Student: The target is a PD(D/E)XK endonuclease domain-containing protein from Vipunavirus.

Target sequence: MDSTFQGYIGEMKAKAYFAALGYYVFSDDSGNSPVDFLVMKDGIVKKVQVKSTRGRNKADTGWEVQLKSVRTNKTANKVKHFDNTAQDFLFVYFPEIDKYKLLISSEITQKAAMLVKDIELR

Starting minibinder: MEGYEEVRVTVAQFAELLRAIGFRRFQPLPPDPDELVTVWLDDDGRLVAVRDDRGEPRPLRRLPRRLRR

Folding the sequences together gives this model.
Amino acid sequence: MDSTFQGYIGEMKAKAYFAALGYYVFSDDSGNSPVDFLVMKDGIVKKVQVKSTRGRNKADTGWEVQLKSVRTNKTANKVKHFDNTAQDFLFVYFPEIDKYKLLISSEITQKAAMLVKDIELR
Amino acid sequence: MEGYEEVRVTVAQFAELLRAIGFRRFQPLPPDPDELVTVWLDDDGRLVAVRDDRGEPRPLRRLPRRLRR
């Protein structure tokens, strides 16, 4: 299963998660939005970004979630550090174990990467 | 939010405004016709921002600097 298809699966799982909680769900098909989709409940709109990871940390105790983005162009790589104000939620999907973790973006202080330990997913 | 019109719209109207800026969506439930969403519109009537859970405008798209005053 390639990484593009697993990213799609994570997005569908995130949308199903919010739909099951009674949210309206609106998805960005344009590619112009910095977030993957919007959810709304009781007139309040929240932004959701979805990430998937297969990366283990060196100690093999958890999953490394890349928060920064690296944009490669013909002349240089550009790094954009994580902006914890750009979305309200970060939904992280772990395809190898078919699990997820919902994170409140404003509580994330790391700029490049964070660890989700295996014990947090039991 | 200076320079933008604050409006209360139905969920159906909100969905249409979202479509105009590239959000297209399936909803699992029919829109409640009485539910209102507070939004900000530009001069062309396009959706710019929504009210966050603190009651403050939160942009949904990047704004040119010359439109901020």

Tutor: All structures and binding effects here are computed estimates, untested by experiment.

Student: What happens with methionine in place of the binder's Phe14 and histidine in place of Phe23?

Tutor: This mutant ranks far below the starting design, which remains our reference. Phe14, on the first helix, normally rests against the target's Phe26, Met40 and Val45, while loop residue Phe23 covers target residues including Phe26 and Leu38. The mutant has no reliable pose, perhaps because that greasy surface needs large nonpolar rings.

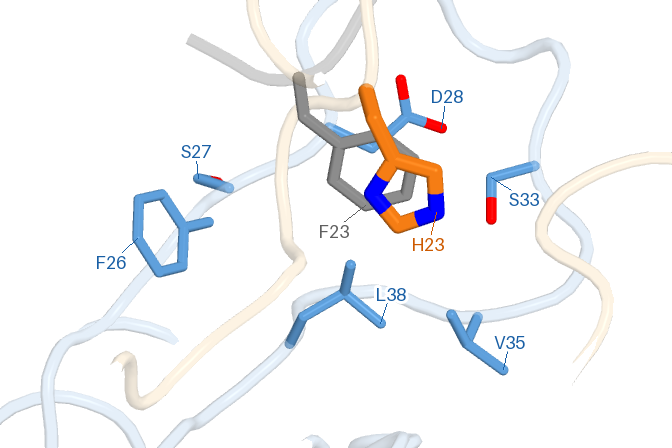
Histidine (orange) in place of Phe23 (gray), overlaid on the earlier pose near target Phe26, Ser33 and Leu38 (blue). Each close-up shows one of several predicted models, with close polar atoms joined by dashes; the discussion ignores those that don't recur across predictions.

Student: And alanine in place of Leu18, with asparagine in place of Arg58?

Tutor: The pair is predicted to strengthen binding and becomes the reference. Asn58 trades arginine's salt bridge with target Asp88 for hydrogen bonds to both Asp88 and Lys47, plausibly because an amide can donate and accept. Ala18 gives up most of leucine's packing on target Phe26 and Leu38, while binder Phe23 gains target Phe37. Either mutation could be responsible.

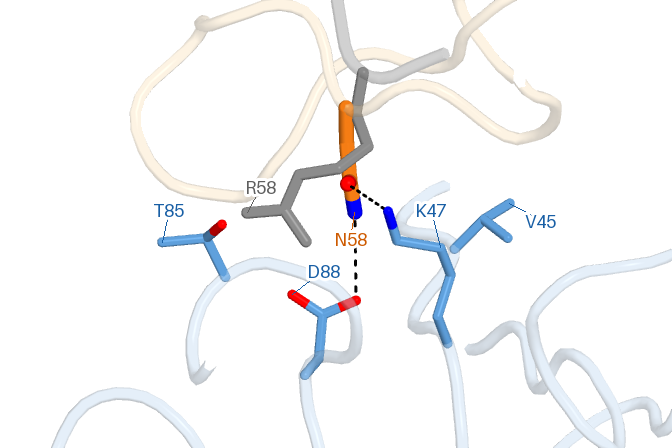
Asparagine in place of Arg58, near target Lys47 and Asp88.

Student: How about phenylalanine in place of Arg25 and methionine in place of Glu35?

Tutor: Much weaker binding is predicted. In the reference, strand residue Arg25 lies against target Phe26, and loop residue Glu35 hydrogen-bonds to the backbone of target Asp42 and Gly43. Methionine cannot keep those bonds, but without a trustworthy pose the cause stays open.

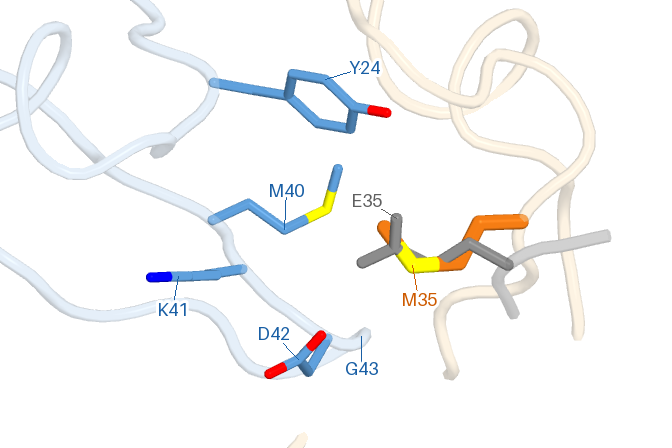
Methionine in place of Glu35, near target Asp42 and Gly43.

Student: What about histidine in place of Phe23, now with phenylalanine in place of Arg62?

Tutor: It underperforms in silico. His23 hydrogen-bonds to target Ser33 and the backbone of target Phe26, but loses packing on Ser27, Val35 and Phe37. Phe62 settles against target Pro34, and binder Glu35 sits near the like-charged target Asp42. The new bonds may not repay the lost nonpolar contact.

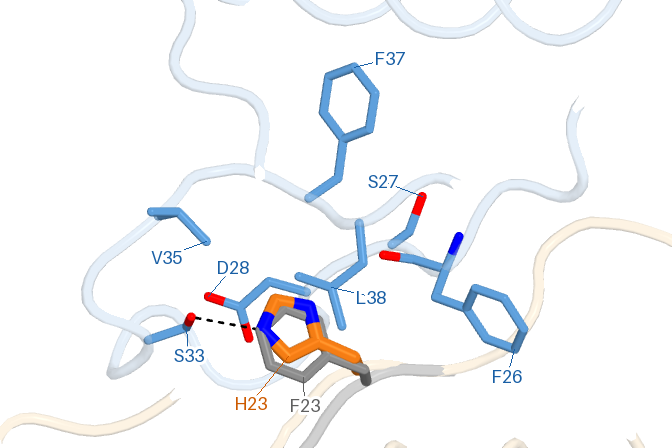
Histidine in place of Phe23, near target Phe26, Ser33 and Phe37.

Student: Suppose we put asparagine in place of Phe14, and lysine in place of both Pro30 and Glu35?

Tutor: That is predicted to be very harmful, and no dependable pose emerges. Small, polar asparagine probably cannot fill Phe14's hydrophobic site. Pro30 only grazes target Tyr24, and lysine reverses the charge at 35, but their separate effects are unknown.

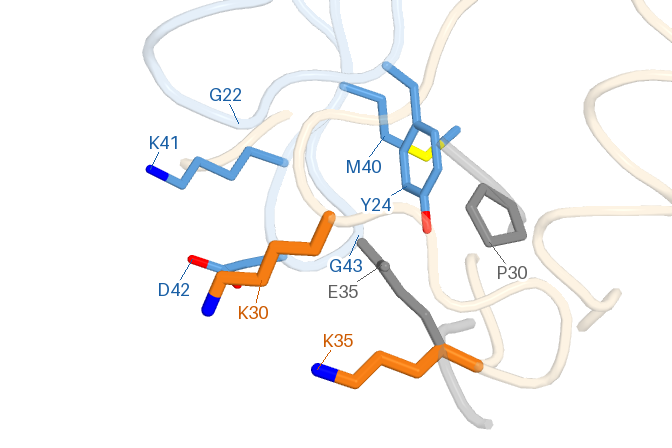
Lysines in place of Glu35 and Pro30, overlaid on the earlier pose near target Tyr24 and Asp42.

Student: And lysine in place of both Arg24 and Pro31, with methionine in place of Leu60?

Tutor: The mutant ranks far lower. Arg24 pairs its backbone with target Ser27 and forms a salt bridge with Asp29, Pro31 brushes target Tyr24, and Leu60 contacts target Leu38 and Lys47. Lysine keeps arginine's charge and methionine stays nonpolar, so these contacts don't readily explain why the pose becomes uncertain.

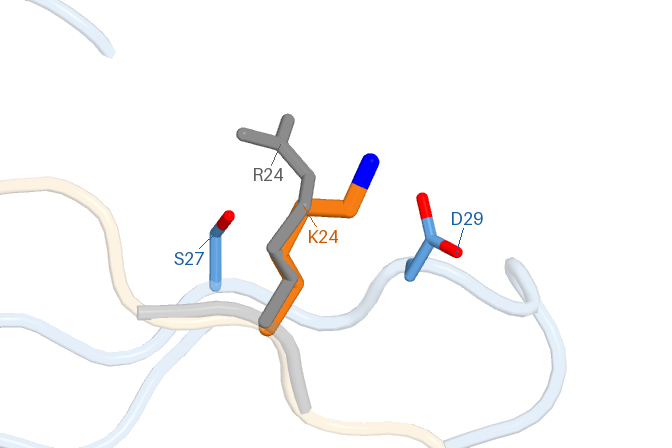
Lysine in place of Arg24, near target Ser27 and Asp29.

Student: What about methionine in place of Val11, aspartate in place of Phe23 and tyrosine in place of the binder's Phe26?

Tutor: These are predicted to weaken binding sharply, leaving no credible pose. Val11 normally meets target Tyr24 and Met40, and binder Phe26 meets target Lys15 and Val25. Aspartate is a likely culprit, since it brings a negative charge to a largely nonpolar site beside target Asp28.

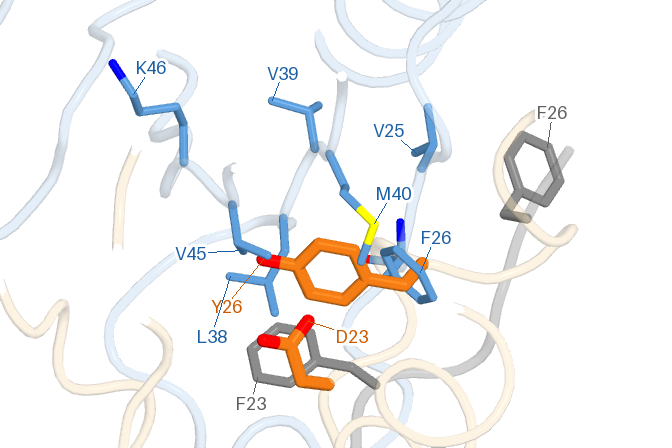
Aspartate in place of Phe23 and tyrosine in place of binder Phe26, overlaid on the earlier pose near target Val25, Phe26 and Leu38.

Student: And proline in place of Phe23, with leucine in place of Arg24?

Tutor: It underperforms badly in silico and has no convincing placement. Proline lacks the aromatic ring's reach and may bend the backbone just before the strand that pairs with the target. Leucine cannot form the salt bridge to target Asp29.

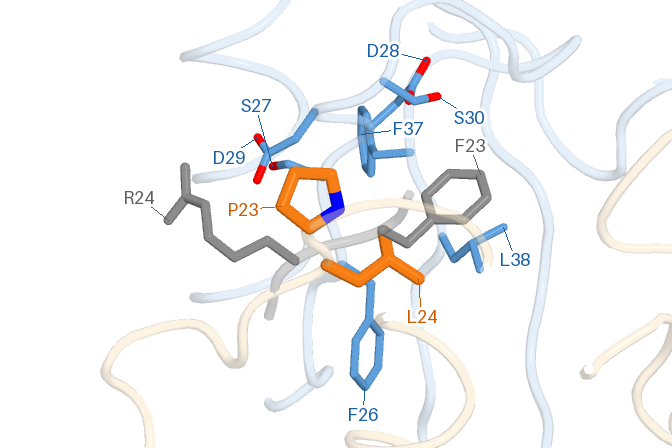
Proline in place of Phe23 and leucine in place of Arg24, overlaid on the earlier pose near target Phe26, Ser27 and Asp29.

Student: How do tryptophan in place of Val11 and aspartate in place of Asn58 fare?

Tutor: They are predicted to bind far more weakly, with the pose unresolved. Tryptophan may crowd target Tyr24 and Met40. Aspartate could attract target Lys47, but it lacks asparagine's hydrogen-bond donor and might repel target Asp88.

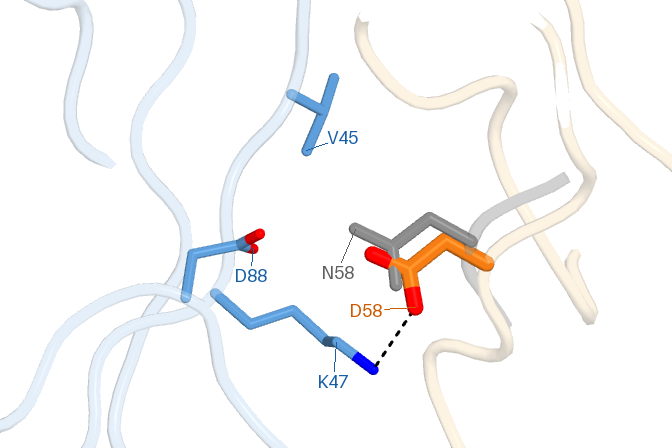
Aspartate in place of Asn58, near target Lys47 and Asp88.

Student: And glutamine in place of Glu35, with leucine in place of Val37?

Tutor: This ranks far below the reference. Glutamine could in principle still bond to the target's backbone. Leucine might fit poorly where strand residue Val37 meets target Met40 and Gly43, but no reliable pose is available to show it.

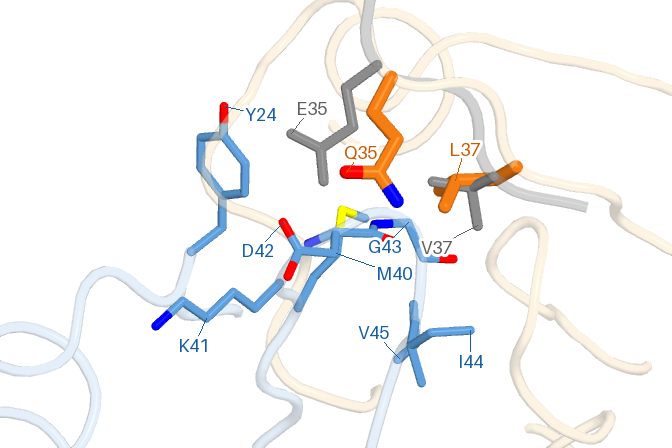
Glutamine in place of Glu35 and leucine in place of Val37, overlaid on the earlier pose near target Met40 and Gly43.

Student: What about isoleucine in place of Glu35, glutamate in place of Asp53 and proline in place of Arg62?

Tutor: This combination outperforms in silico and is the new reference. Ile35 gives up the hydrogen bonds and lightly touches target Tyr24, Met40, Asp42 and Gly43, so those bonds appear dispensable. Glu53 preserves the salt bridge to target Lys46, and Pro62 nestles against target Pro34, which arginine only skimmed. No single mutation can be credited.

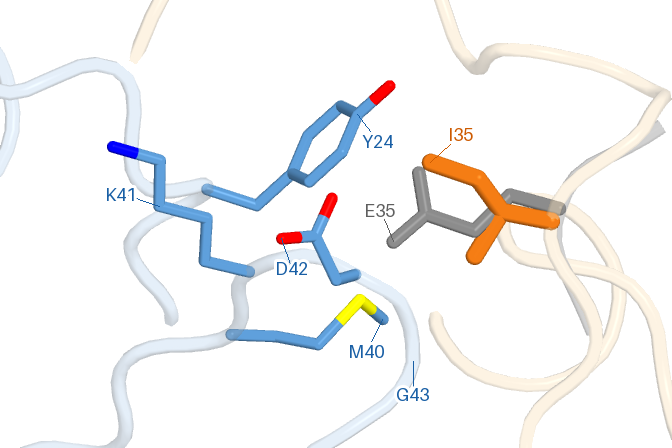
Isoleucine in place of Glu35, near target Tyr24, Met40 and Asp42.

Student: And arginine in place of Phe14, isoleucine in place of Phe23 and tryptophan in place of Glu53?

Tutor: They are predicted to be severely harmful, and the pose is uncertain. Both phenylalanine rings are gone, a charge enters the hydrophobic site at 14, and tryptophan cannot form the salt bridge to target Lys46. Any of these could contribute.

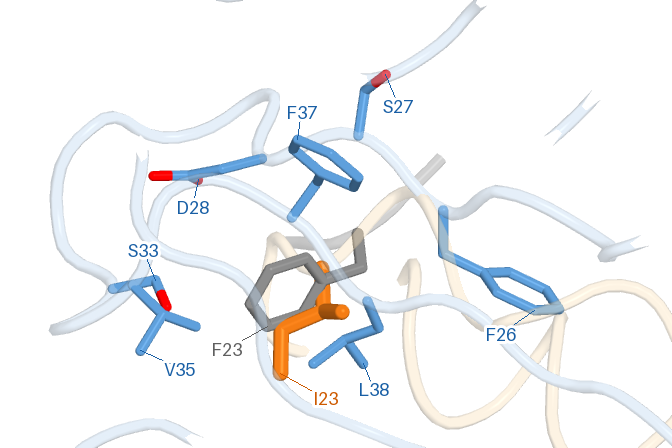
Isoleucine in place of Phe23, overlaid on the earlier pose near target Phe26, Phe37 and Leu38.

Student: What about alanine in place of both Leu36 and Glu53?

Tutor: That ranks much lower. Ala53 loses the salt bridge to target Lys46 and merely brushes Ile44, while binder Phe14 and Val37 lose target Met40. Position 36 hardly touches target Gly43 either way, so any effect there may come through the binder's own fold.

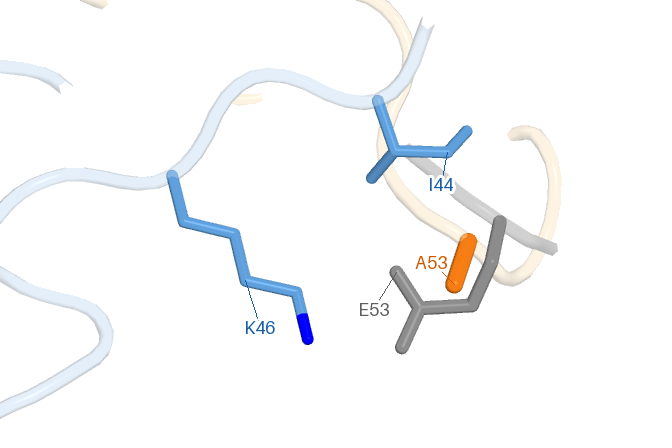
Alanine in place of Glu53, near target Ile44 and Lys46.

Student: And alanine in place of the binder's Phe26, with leucine in place of Pro30?

Tutor: The mutant is predicted to bind more tightly and becomes the reference. The old ring touched target Met12, Lys15 and Val25, with a backbone bond to Val25, whereas Ala26 lies on target Phe26. Leu30 loses proline's backbone bond to target Tyr24.

Elsewhere, binder Arg25 gains backbone pairing with target Ser27, Phe14 reaches target Leu38, and Ala15 reaches target Phe26. Arg25 leaves target Phe26, and Phe14 and Val37 leave target Met40. The strand seems to settle differently, perhaps allowed by the smaller side chain, though both mutations may matter.

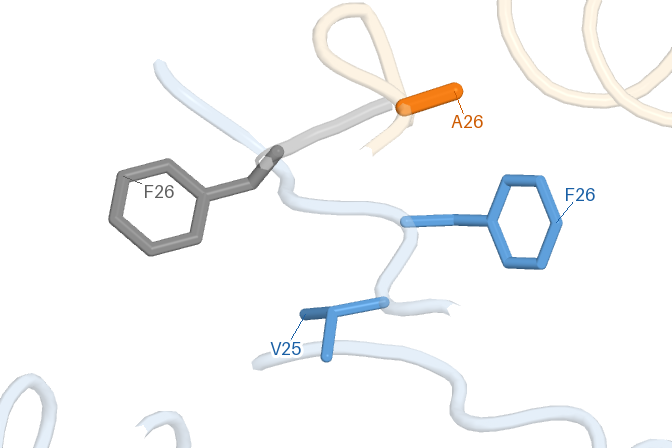
Alanine in place of binder Phe26 near target Val25 and Phe26, with the old binder overlaid on the new pose.

Student: How about leucine in place of Val11, valine in place of Arg25 and methionine in place of Ala49?

Tutor: Together they are predicted to weaken binding. Leu11 keeps valine's partners, and position 49 makes no lasting target contact. Val25 lies against target Tyr24 and Phe26 but loses arginine's backbone pairing with Ser27 and salt bridge to Asp29. Binder Gln27 gains hydrogen bonds to the target's backbone, apparently too little to offset this and the packing lost by binder Phe14, Ala15 and Phe23.

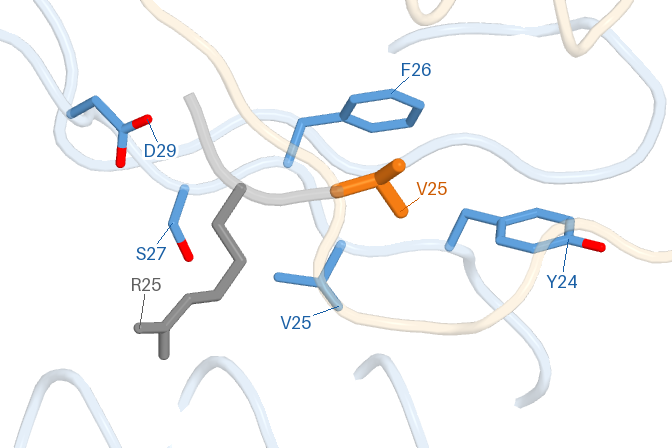
Valine in place of Arg25, near target Phe26, Ser27 and Asp29.

Student: And leucine in place of both Phe14 and Pro31, with alanine in place of Leu36?

Tutor: It ranks far lower, without a dependable pose. Leucine may not match Phe14's coverage of target Phe26, Leu38 and Val45. Pro31's fit against target Tyr24 could also suffer, and Ala36 might loosen the fold.

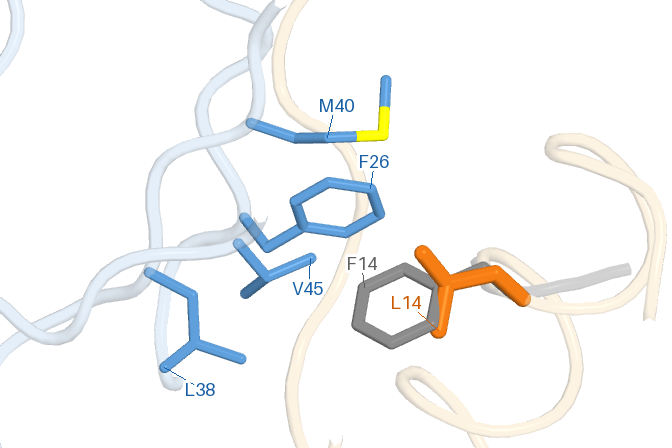
Leucine in place of Phe14, near target Phe26, Leu38 and Val45.

Student: Which design is best overall?

Tutor: The one carrying Ala18, Ala26, Leu30, Ile35, Glu53, Asn58 and Pro62. It ranks far above the start, and its interface is predicted with confidence.

Final sequence: MEGYEEVRVTVAQFAELARAIGFRRAQPLLPDPDILVTVWLDDDGRLVAVRDERGEPNPLRPLPRRLRR

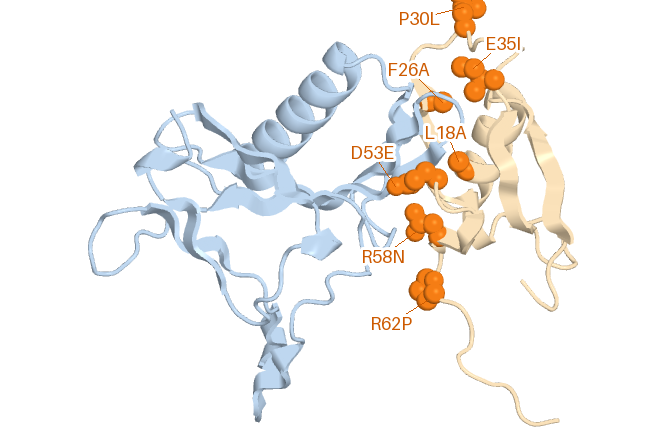
The final complex, with the target pale blue, the binder pale orange and side chains that differ from the start as orange spheres.

Student: So what does this target want from a binder?

Tutor: The predictions favor phenylalanines at binder positions 14 and 23, covering target Phe26 and Leu38, with Val11, Pro31 and Ile35 giving nonpolar contact around target Tyr24 and Met40. They also favor a binder strand pairing with target Val25 and Ser27, carrying arginine at 25 toward target Asp29 and a small residue at 26. At the edges, they favor an acidic residue at 53 for target Lys46, and a neutral amide at 58 between target Lys47 and Asp88.

Since mutations always come in groups, each preference is an inference. The predictions argue most consistently against replacing Phe14 or Phe23, and more tentatively against enlarging Val11, removing the acid at 53 or adding one at 58.